Engineer: How does a small binder grip a surface where a helix, loops and strand edges mix acidic side chains, nonpolar patches and exposed backbone? The target is a putative bacterial pterin-4-alpha-carbinolamine dehydratase.

Target sequence: MSKLSESEVAELLTALTDWELDPESGAIVRHLEFPTFADAIQFVNRVAQDADDHDHHPDIDIRYRRLKVALISHDVGGLTKRDSRMARLIDEQVRRSGM

Starting 92-residue minibinder: GYTLKVQLIPFRDKNGRSRVLVKLRLRNKDGRSRAGGAQASRDPKDEKKDDDSKPTIVYIEIELDGKSFLFRVTLTGRFRLKSIELISVRPQ

Predicted starting complex, target first:
């Protein structure tokens, strides 16, 4: 899986409106907040299943009801189509959570 | 009120032309937010000059709280943020 070009990253971020670029790491990041801690954990469990099914896993930071979800392909030191696919799956899980 | 976060993502397209993706995120006091964005490019003739006499301007519309917010984002010739102006707020 090859690293996305600068223009491909720009197009990705244009389509993924709720994701931002972390310029230090090159990762794409989404911040989420849930009504309860239990809701946040349930969301994480749904994302974990998708990640296992697609063999591509985000970095997830959990602070009570707030999540920071980050995607990058560490093996190539940048973004790949696996990151964009997982970001879309995560967006779907957000929609299913009523967020 | 509202807070606004801006991210500028400069890049080169497949033809080597300098471009920038401008992303805005508008947040209300309840913590709900919406994002919008636009891309711009620089005239190849102007890429060799870094002055403010020919700014790059993009318009971004964001819908939040039943309203449509129109922003004008002005960048310098090297795609640095010069200003962001709220042009209008209309019911949607």
């Amino acid at each position: 899986m090859s690293k996305l070009s600068e223009s491909e990253v720009a197009e990705l971020l244009t389509a993924l409106t709720d994701w931002e670029l972390d310029p230090e790491s090159g990762a794409i990041v989404r911040h989420l907040e849930f009504p309860t801690f239990a809701d946040a954990i349930q969301f994480v469990n749904r994302v974990a299943q998708d990640a296992d099914d697609h063999d591509h896993h985000p970095d997830i930071d959990i602070r009570y009801r707030r999540l920071k979800v980050a995607l990058i392909s560490h093996d190539v030191g940048g973004l790949t189509k696996r990151d964009s696919r997982m970001a879309r799956l995560i967006d779907e899980q957000v929609r299913r959570s009523g967020m | 009120g509202y807070t606004l976060k801006v991210q500028l993502i400069p890049f080169r397209d497949k033809n080597g032309r300098s471009r920038v993706l401008v992303k805005l995120r508008l947040r209300n006091k309840d913590g709900r937010s919406r994002a919008g964005g636009a891309q711009a490019s620089r005239d190849p003739k102007d890429e060799k000059k870094d002055d403010d006499s020919k700014p790059t301007i993009v318009y971004i519309e964001i819908e939040l709280d039943g309203k449509s917010f129109l922003f004008r984002v002005t960048l310098t010739g090297r795609f640095r943020l010069k200003s962001i102006e709220l042009i209008s707020v209309r019911p949607q």

Analyst: Each part calls for different chemistry: opposite charge, close packing or hydrogen bonds. All structures and binding outcomes here are computed, not measured. Each variant is compared with the parent sequence, the best design so far.

Engineer: Is binding gained or reduced with Gly37Asn, in the binder's third strand?

Analyst: Gained, by prediction, and it is carried forward. Glycine makes no steady contact, whereas asparagine packs against target Thr14 and hydrogen-bonds to its backbone. A short amide seems well suited to this helix.

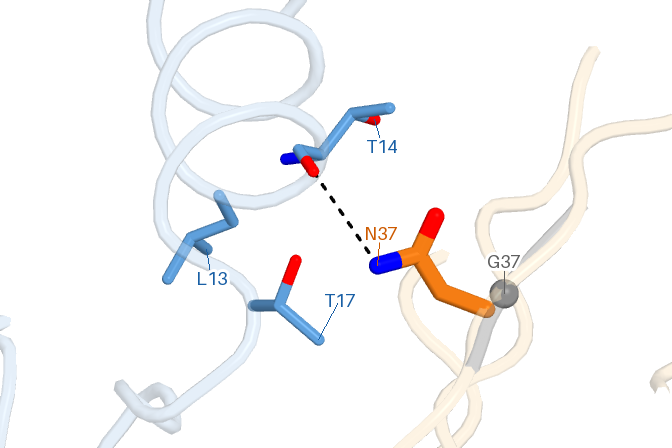
Gly37Asn beside target Leu13, Thr14 and Thr17, with the old side chain gray, the new orange and target residues blue. Each close-up shows one of several predicted models, with close polar atoms joined by dashes; only those that persist from model to model count as bonds in the text.

Engineer: Does Arg12Lys, in the first strand, weaken or strengthen binding?

Analyst: Neither; predicted binding is steady, and the parent stays. Both residues bond to target Glu6 through their own backbone, which probably makes the swap immaterial.

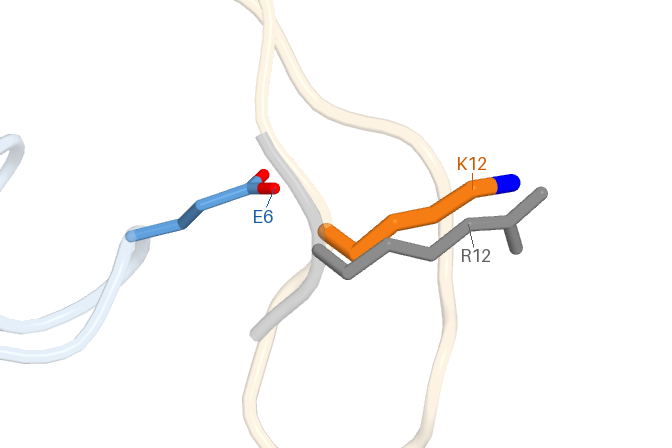
Arg12Lys with target Glu6.

Engineer: Does Arg12Lys/Ala35Ser/Pro91Asp make the binder stick better?

Analyst: Yes, modelled binding improves, and all three are kept. In the third strand, Ser35 retains alanine's contact with target Thr17 and adds packing and a main-chain hydrogen bond to target Asp18. Binder Arg25 leaves Asp18 for target His31, while binder Arg27 pairs with target Glu33. Binder Lys12 keeps its bond and Asp91 makes no steady contact, so serine is a plausible but unisolated cause.

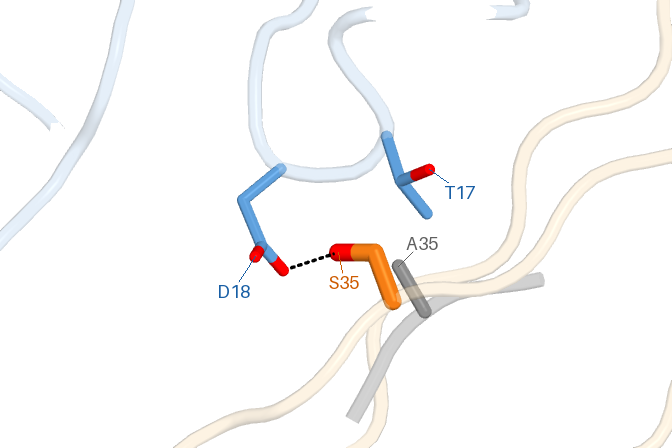
Ala35Ser with target Thr17 and Asp18.

Engineer: Would Lys5Arg/Phe11Ile/Lys14Ile leave it binding any differently?

Analyst: Yes, far more weakly in the prediction. In the first strand, position 5 loses its salt bridge to target Glu20, and Ile11 reaches only Ala10 where phenylalanine covers target Glu6, Ser7 and Ala10. Loop position 14 stops grazing target Ser7, and binder Lys12 and Leu21 also lose contacts. The blame cannot be divided.

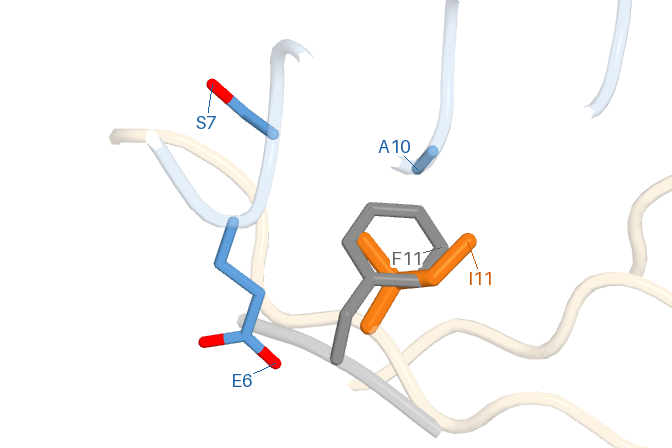
Phe11Ile with target Glu6, Ser7 and Ala10.

Engineer: Is the binder improved by Lys23Asn/Arg27Asn/Arg34Tyr/Asn37Gln?

Analyst: It appears not; predicted binding is much worse, with no reliable placement on the target. In the parent's second strand, Lys23 bonds to the backbone of target Leu13, Thr17 and Trp19, and Arg27 pairs with target Glu33. Shorter, neutral asparagines may manage neither job, though binder positions 34 and 37, in light contact here, change too.

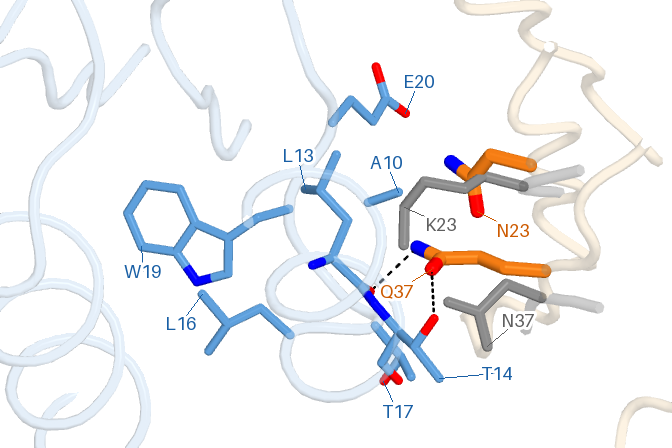
Asn37Gln and Lys23Asn near target Leu13, Thr14, Thr17 and Trp19.

Engineer: Does Lys5Arg/Lys12Arg/Ser35Pro/Asn37Val lose or gain affinity?

Analyst: It loses a great deal of predicted affinity. Both arginines preserve the old contacts, and Val37 only brushes target Thr14. Pro35 loses the bond to target Asp18, perhaps because proline has no backbone NH, and binder Arg25 swings from target His31 back to Asp18.

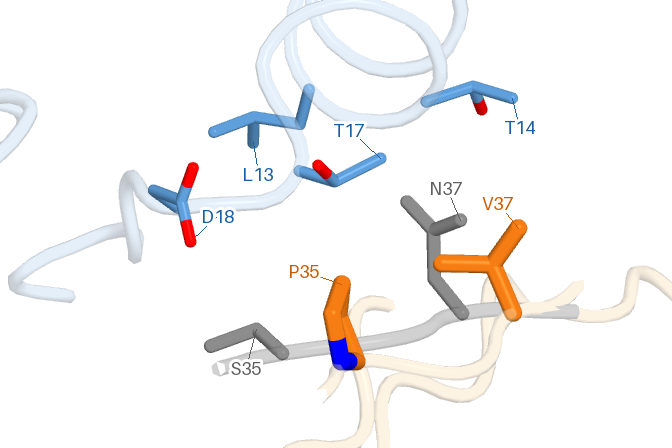
Ser35Pro and Asn37Val with target Leu13, Thr14, Thr17 and Asp18.

Engineer: Is binding gained or reduced with Asp30Lys/Ser53Lys/Thr76Asp/Ile87Val?

Analyst: The model shows a gain, making this the parent. The first three sit in binder loops and the last in its sixth strand. Only Lys30 reaches the target, grazing Glu33. Replacing an acid near that glutamate might help, but the contacts explain little.

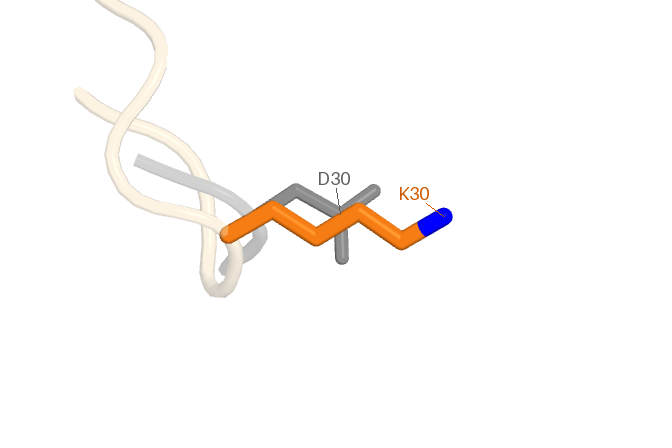
Asp30Lys, with no target residue close enough to draw.

Engineer: Does Ser35Val weaken or strengthen binding?

Analyst: It sharply weakens predicted binding, leaving no dependable docked structure. Serine fits against target Thr17 and Asp18; a branched, nonpolar side chain may crowd that polar loop.

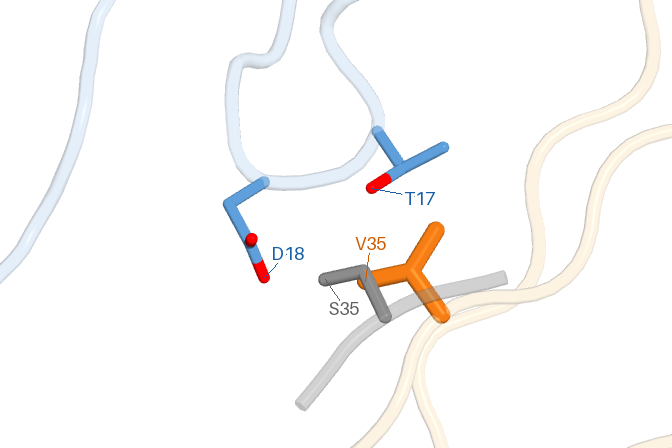
Ser35Val with target Thr17 and Asp18.

Engineer: Does Gly31Lys, in the third strand, make it stick better?

Analyst: No, computed binding worsens. Lysine rests against target Glu33, which glycine hardly reaches, and binder Leu21 gains contact with target Thr14. These additions don't explain the decline; possibly the strand needs glycine's flexibility.

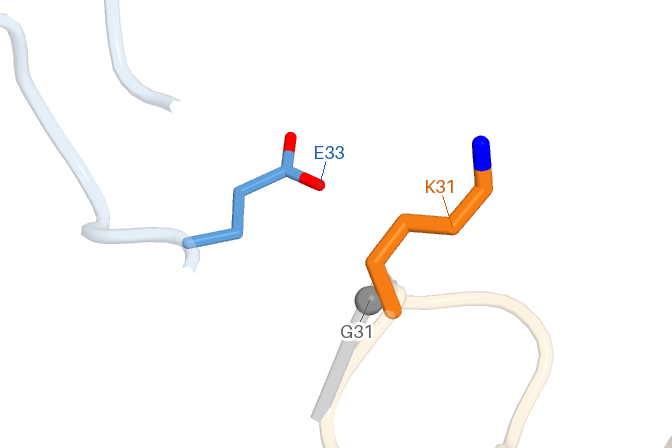
Gly31Lys with target Glu33.

Engineer: Would Arg25Lys, in the second strand, change binding?

Analyst: Yes, it is predicted to be far weaker. In this parent, arginine forms a salt bridge with target Glu20 and packs against target His31. Lysine only skims His31, and new contacts from binder Leu21 and Lys23 don't compensate. Arginine's reach and flat guanidinium group seem to matter beyond charge.

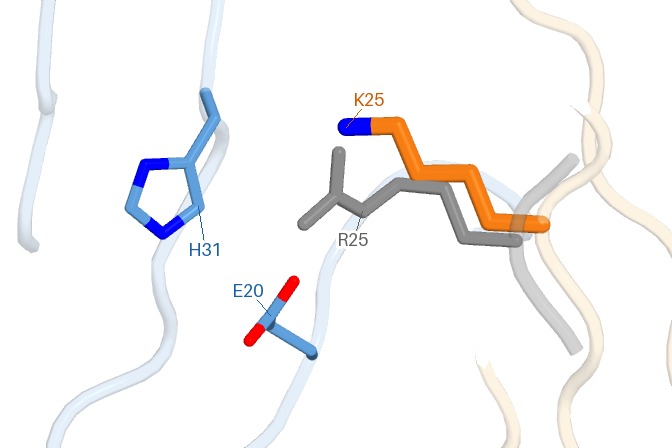
Arg25Lys with target Glu20 and His31.

Engineer: Is the binder improved by Asn15Asp/Ser33Thr/Gln39Phe/Lys53Asp?

Analyst: It appears not; modelled binding falls steeply. In the third strand, Phe39 trades a hydrogen bond to target Thr14 for packing on target Ala10 and Thr14, while position 33 still grazes target His31. The loop aspartates make no steady contact but add negative charge against an acidic target. Either effect could contribute.

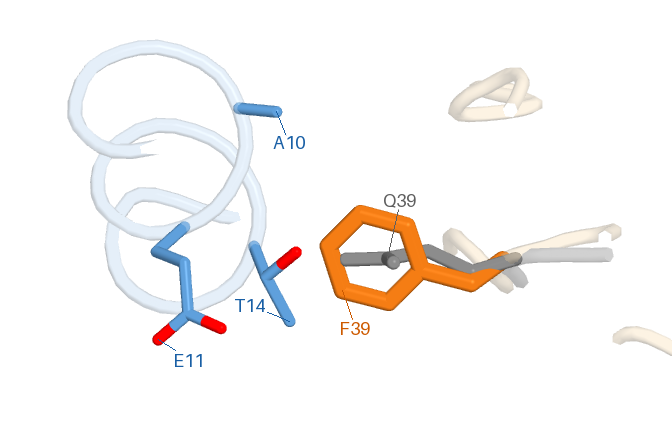
Gln39Phe with target Ala10, Glu11 and Thr14.

Engineer: Does Lys5Gly/Phe11Asp/Leu21Asp/Arg34Lys lose or gain affinity?

Analyst: Expected affinity drops heavily, and no trustworthy complex emerges. Binder Phe11 and Leu21 normally cover the target helix around Ala10 and Leu13, where aspartates would probably be costly to bury. Glycine also cannot replace the salt bridge to target Glu20. Binder Arg34 has only marginal contacts to lose.

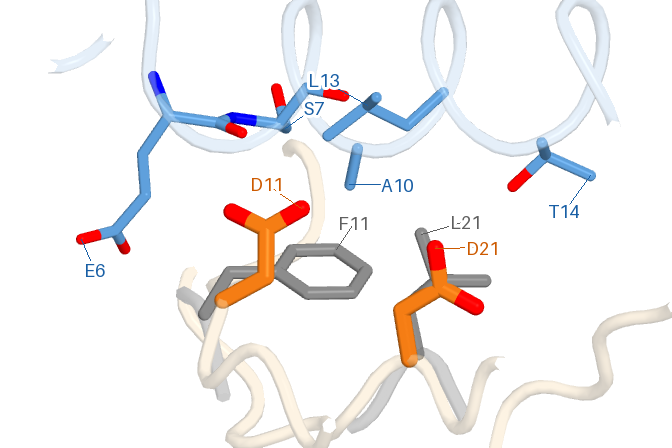
Phe11Asp and Leu21Asp, overlaid on the parent's pose, with target Glu6, Ser7, Ala10, Leu13 and Thr14.

Engineer: Is binding gained or reduced with Asp13Asn, in the first strand?

Analyst: Reduced, according to the model. Both residues just brush target Ser7, so the contacts offer no explanation.

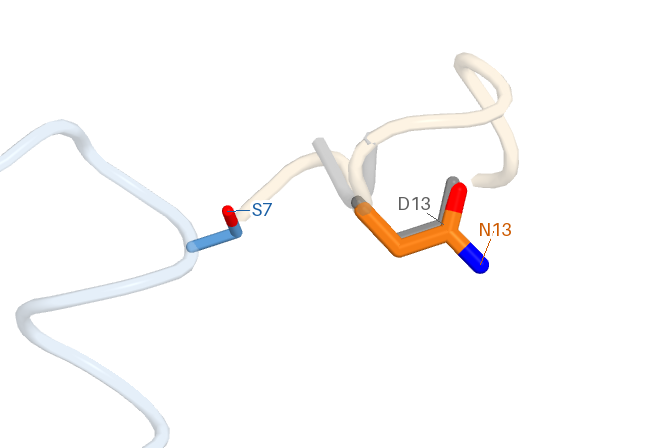
Asp13Asn with target Ser7.

Engineer: Does Gln39Leu weaken or strengthen binding?

Analyst: It weakens predicted binding. Leucine makes no steady contact, and both binder positions 39 and 37 lose their hydrogen bonds to target Thr14, although binder Leu21 now packs there. As with phenylalanine, this suggests that position 39 needs a polar group.

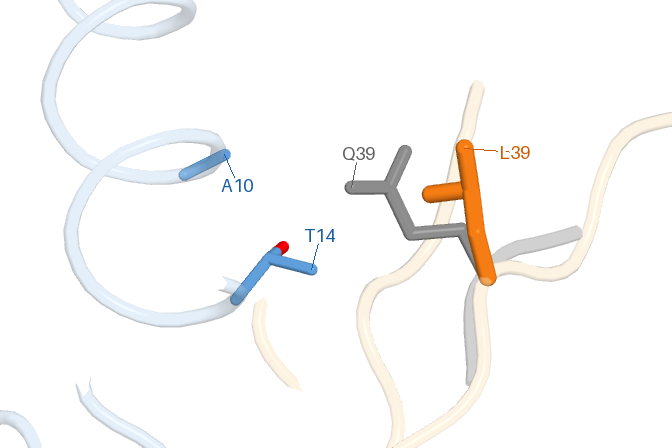
Gln39Leu with target Ala10 and Thr14.

Engineer: Does Lys5Pro/Phe11Ile/Gly31Thr/Asn37Asp make it stick better?

Analyst: No, the prediction is far worse, with no credible binding arrangement. Proline may disrupt the binder's first strand, isoleucine removes the aromatic ring, threonine fills the glycine position, and aspartate lacks the amide that bonds to target Thr14. Any could be responsible.

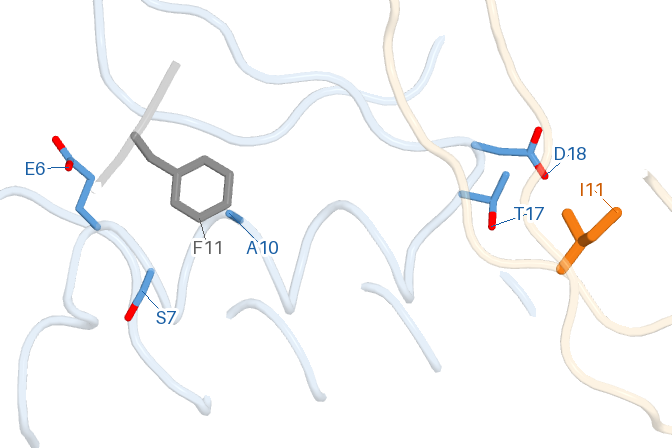
Phe11Ile, overlaid on the parent's pose, with target residues including Glu6, Ser7 and Ala10.

Engineer: Would Ser35Ala leave it binding any differently?

Analyst: Yes, much more weakly in the model. Alanine keeps contact with target Thr17 but loses the packing and main-chain bond to target Asp18. Binder Arg25 returns to Asp18, and binder Arg27 releases target Glu33. This reversal isolates serine's value: its hydroxyl may help position the strand, since small size alone is insufficient.

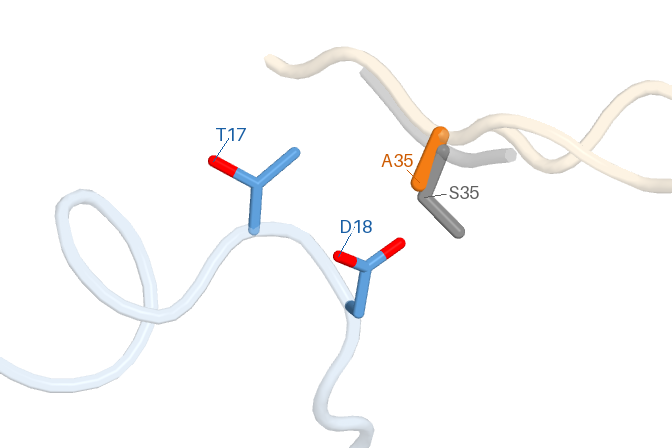
Ser35Ala with target Thr17 and Asp18.

Engineer: Is the binder improved by Lys5Arg/Ser35Pro/Asn37Ala/Asp76Thr?

Analyst: It appears not; computed binding is far poorer, and its placement uncertain. The variant removes the serine facing target Asp18 and the amide facing target Thr14, likely loosening the third strand. It also alters target Glu20's partner and a noncontacting loop position, so no single cause is established.

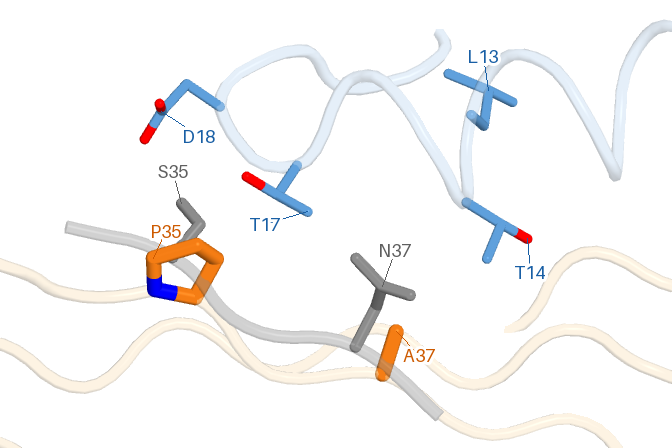
Ser35Pro and Asn37Ala with target Leu13, Thr14, Thr17 and Asp18.

Engineer: Does Arg32Tyr, in the third strand, lose or gain affinity?

Analyst: It gains predicted affinity and is kept. Arginine only grazes target Gly98 and Met99, whereas tyrosine lies against target Glu33. Binder Lys23 adds packing on target Glu20. The ring's broad surface may outweigh the loss of binder Arg27's salt bridge to Glu33.

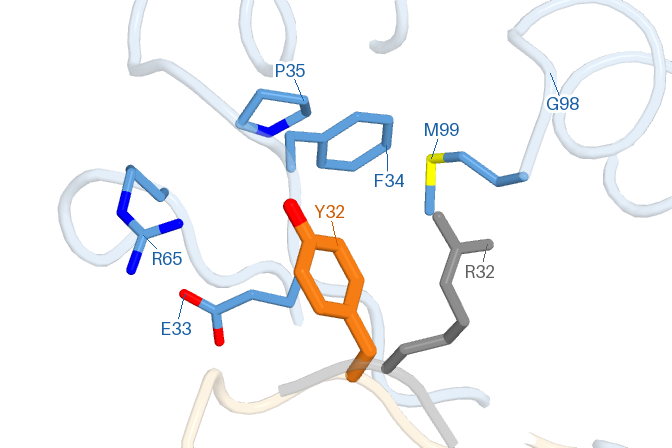
Arg32Tyr with target Glu33, Phe34, Pro35, Arg65, Gly98 and Met99.

Engineer: Which design is best overall?

Analyst: That one, carrying Arg12Lys/Asp30Lys/Arg32Tyr/Ala35Ser/Gly37Asn/Ser53Lys/Thr76Asp/Ile87Val/Pro91Asp. It is predicted to bind far better than the start, with a confidently modelled interface.

Final sequence: GYTLKVQLIPFKDKNGRSRVLVKLRLRNKKGYSRSGNAQASRDPKDEKKDDDKKPTIVYIEIELDGKSFLFRVTLDGRFRLKSIELVSVRDQ

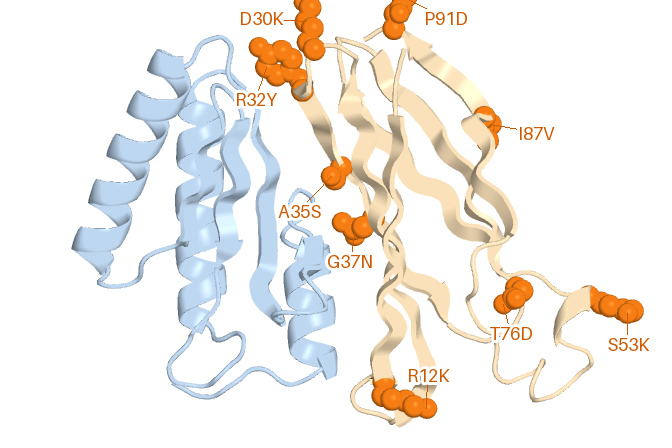
The final complex, with the target pale blue, the binder pale orange and side chains that differ from the start as orange spheres.

Engineer: What does this target want from a binder?

Analyst: The predictions favor short polar side chains on the third strand: serine at 35 beside target Asp18, asparagine at 37 for target Thr14's backbone, and glutamine at 39 bonding to target Glu11 and Thr14. They also favor tyrosine at 32 against target Glu33 and arginine at 25 against target His31.

Binder Phe11 and Leu21 cover the helix, Lys5 pairs with target Glu20, and Lys23 bonds to exposed target backbone, though these are only changed in combination. Binder Gln7 and Ile9, never varied, meet target Leu21.

The predictions argue against nonpolar replacements at binder positions 35 and 39, lysine at 25 or 31, asparagine at 13, and probably acids over the helix's nonpolar patch. Extra contact or matching charge alone is not enough.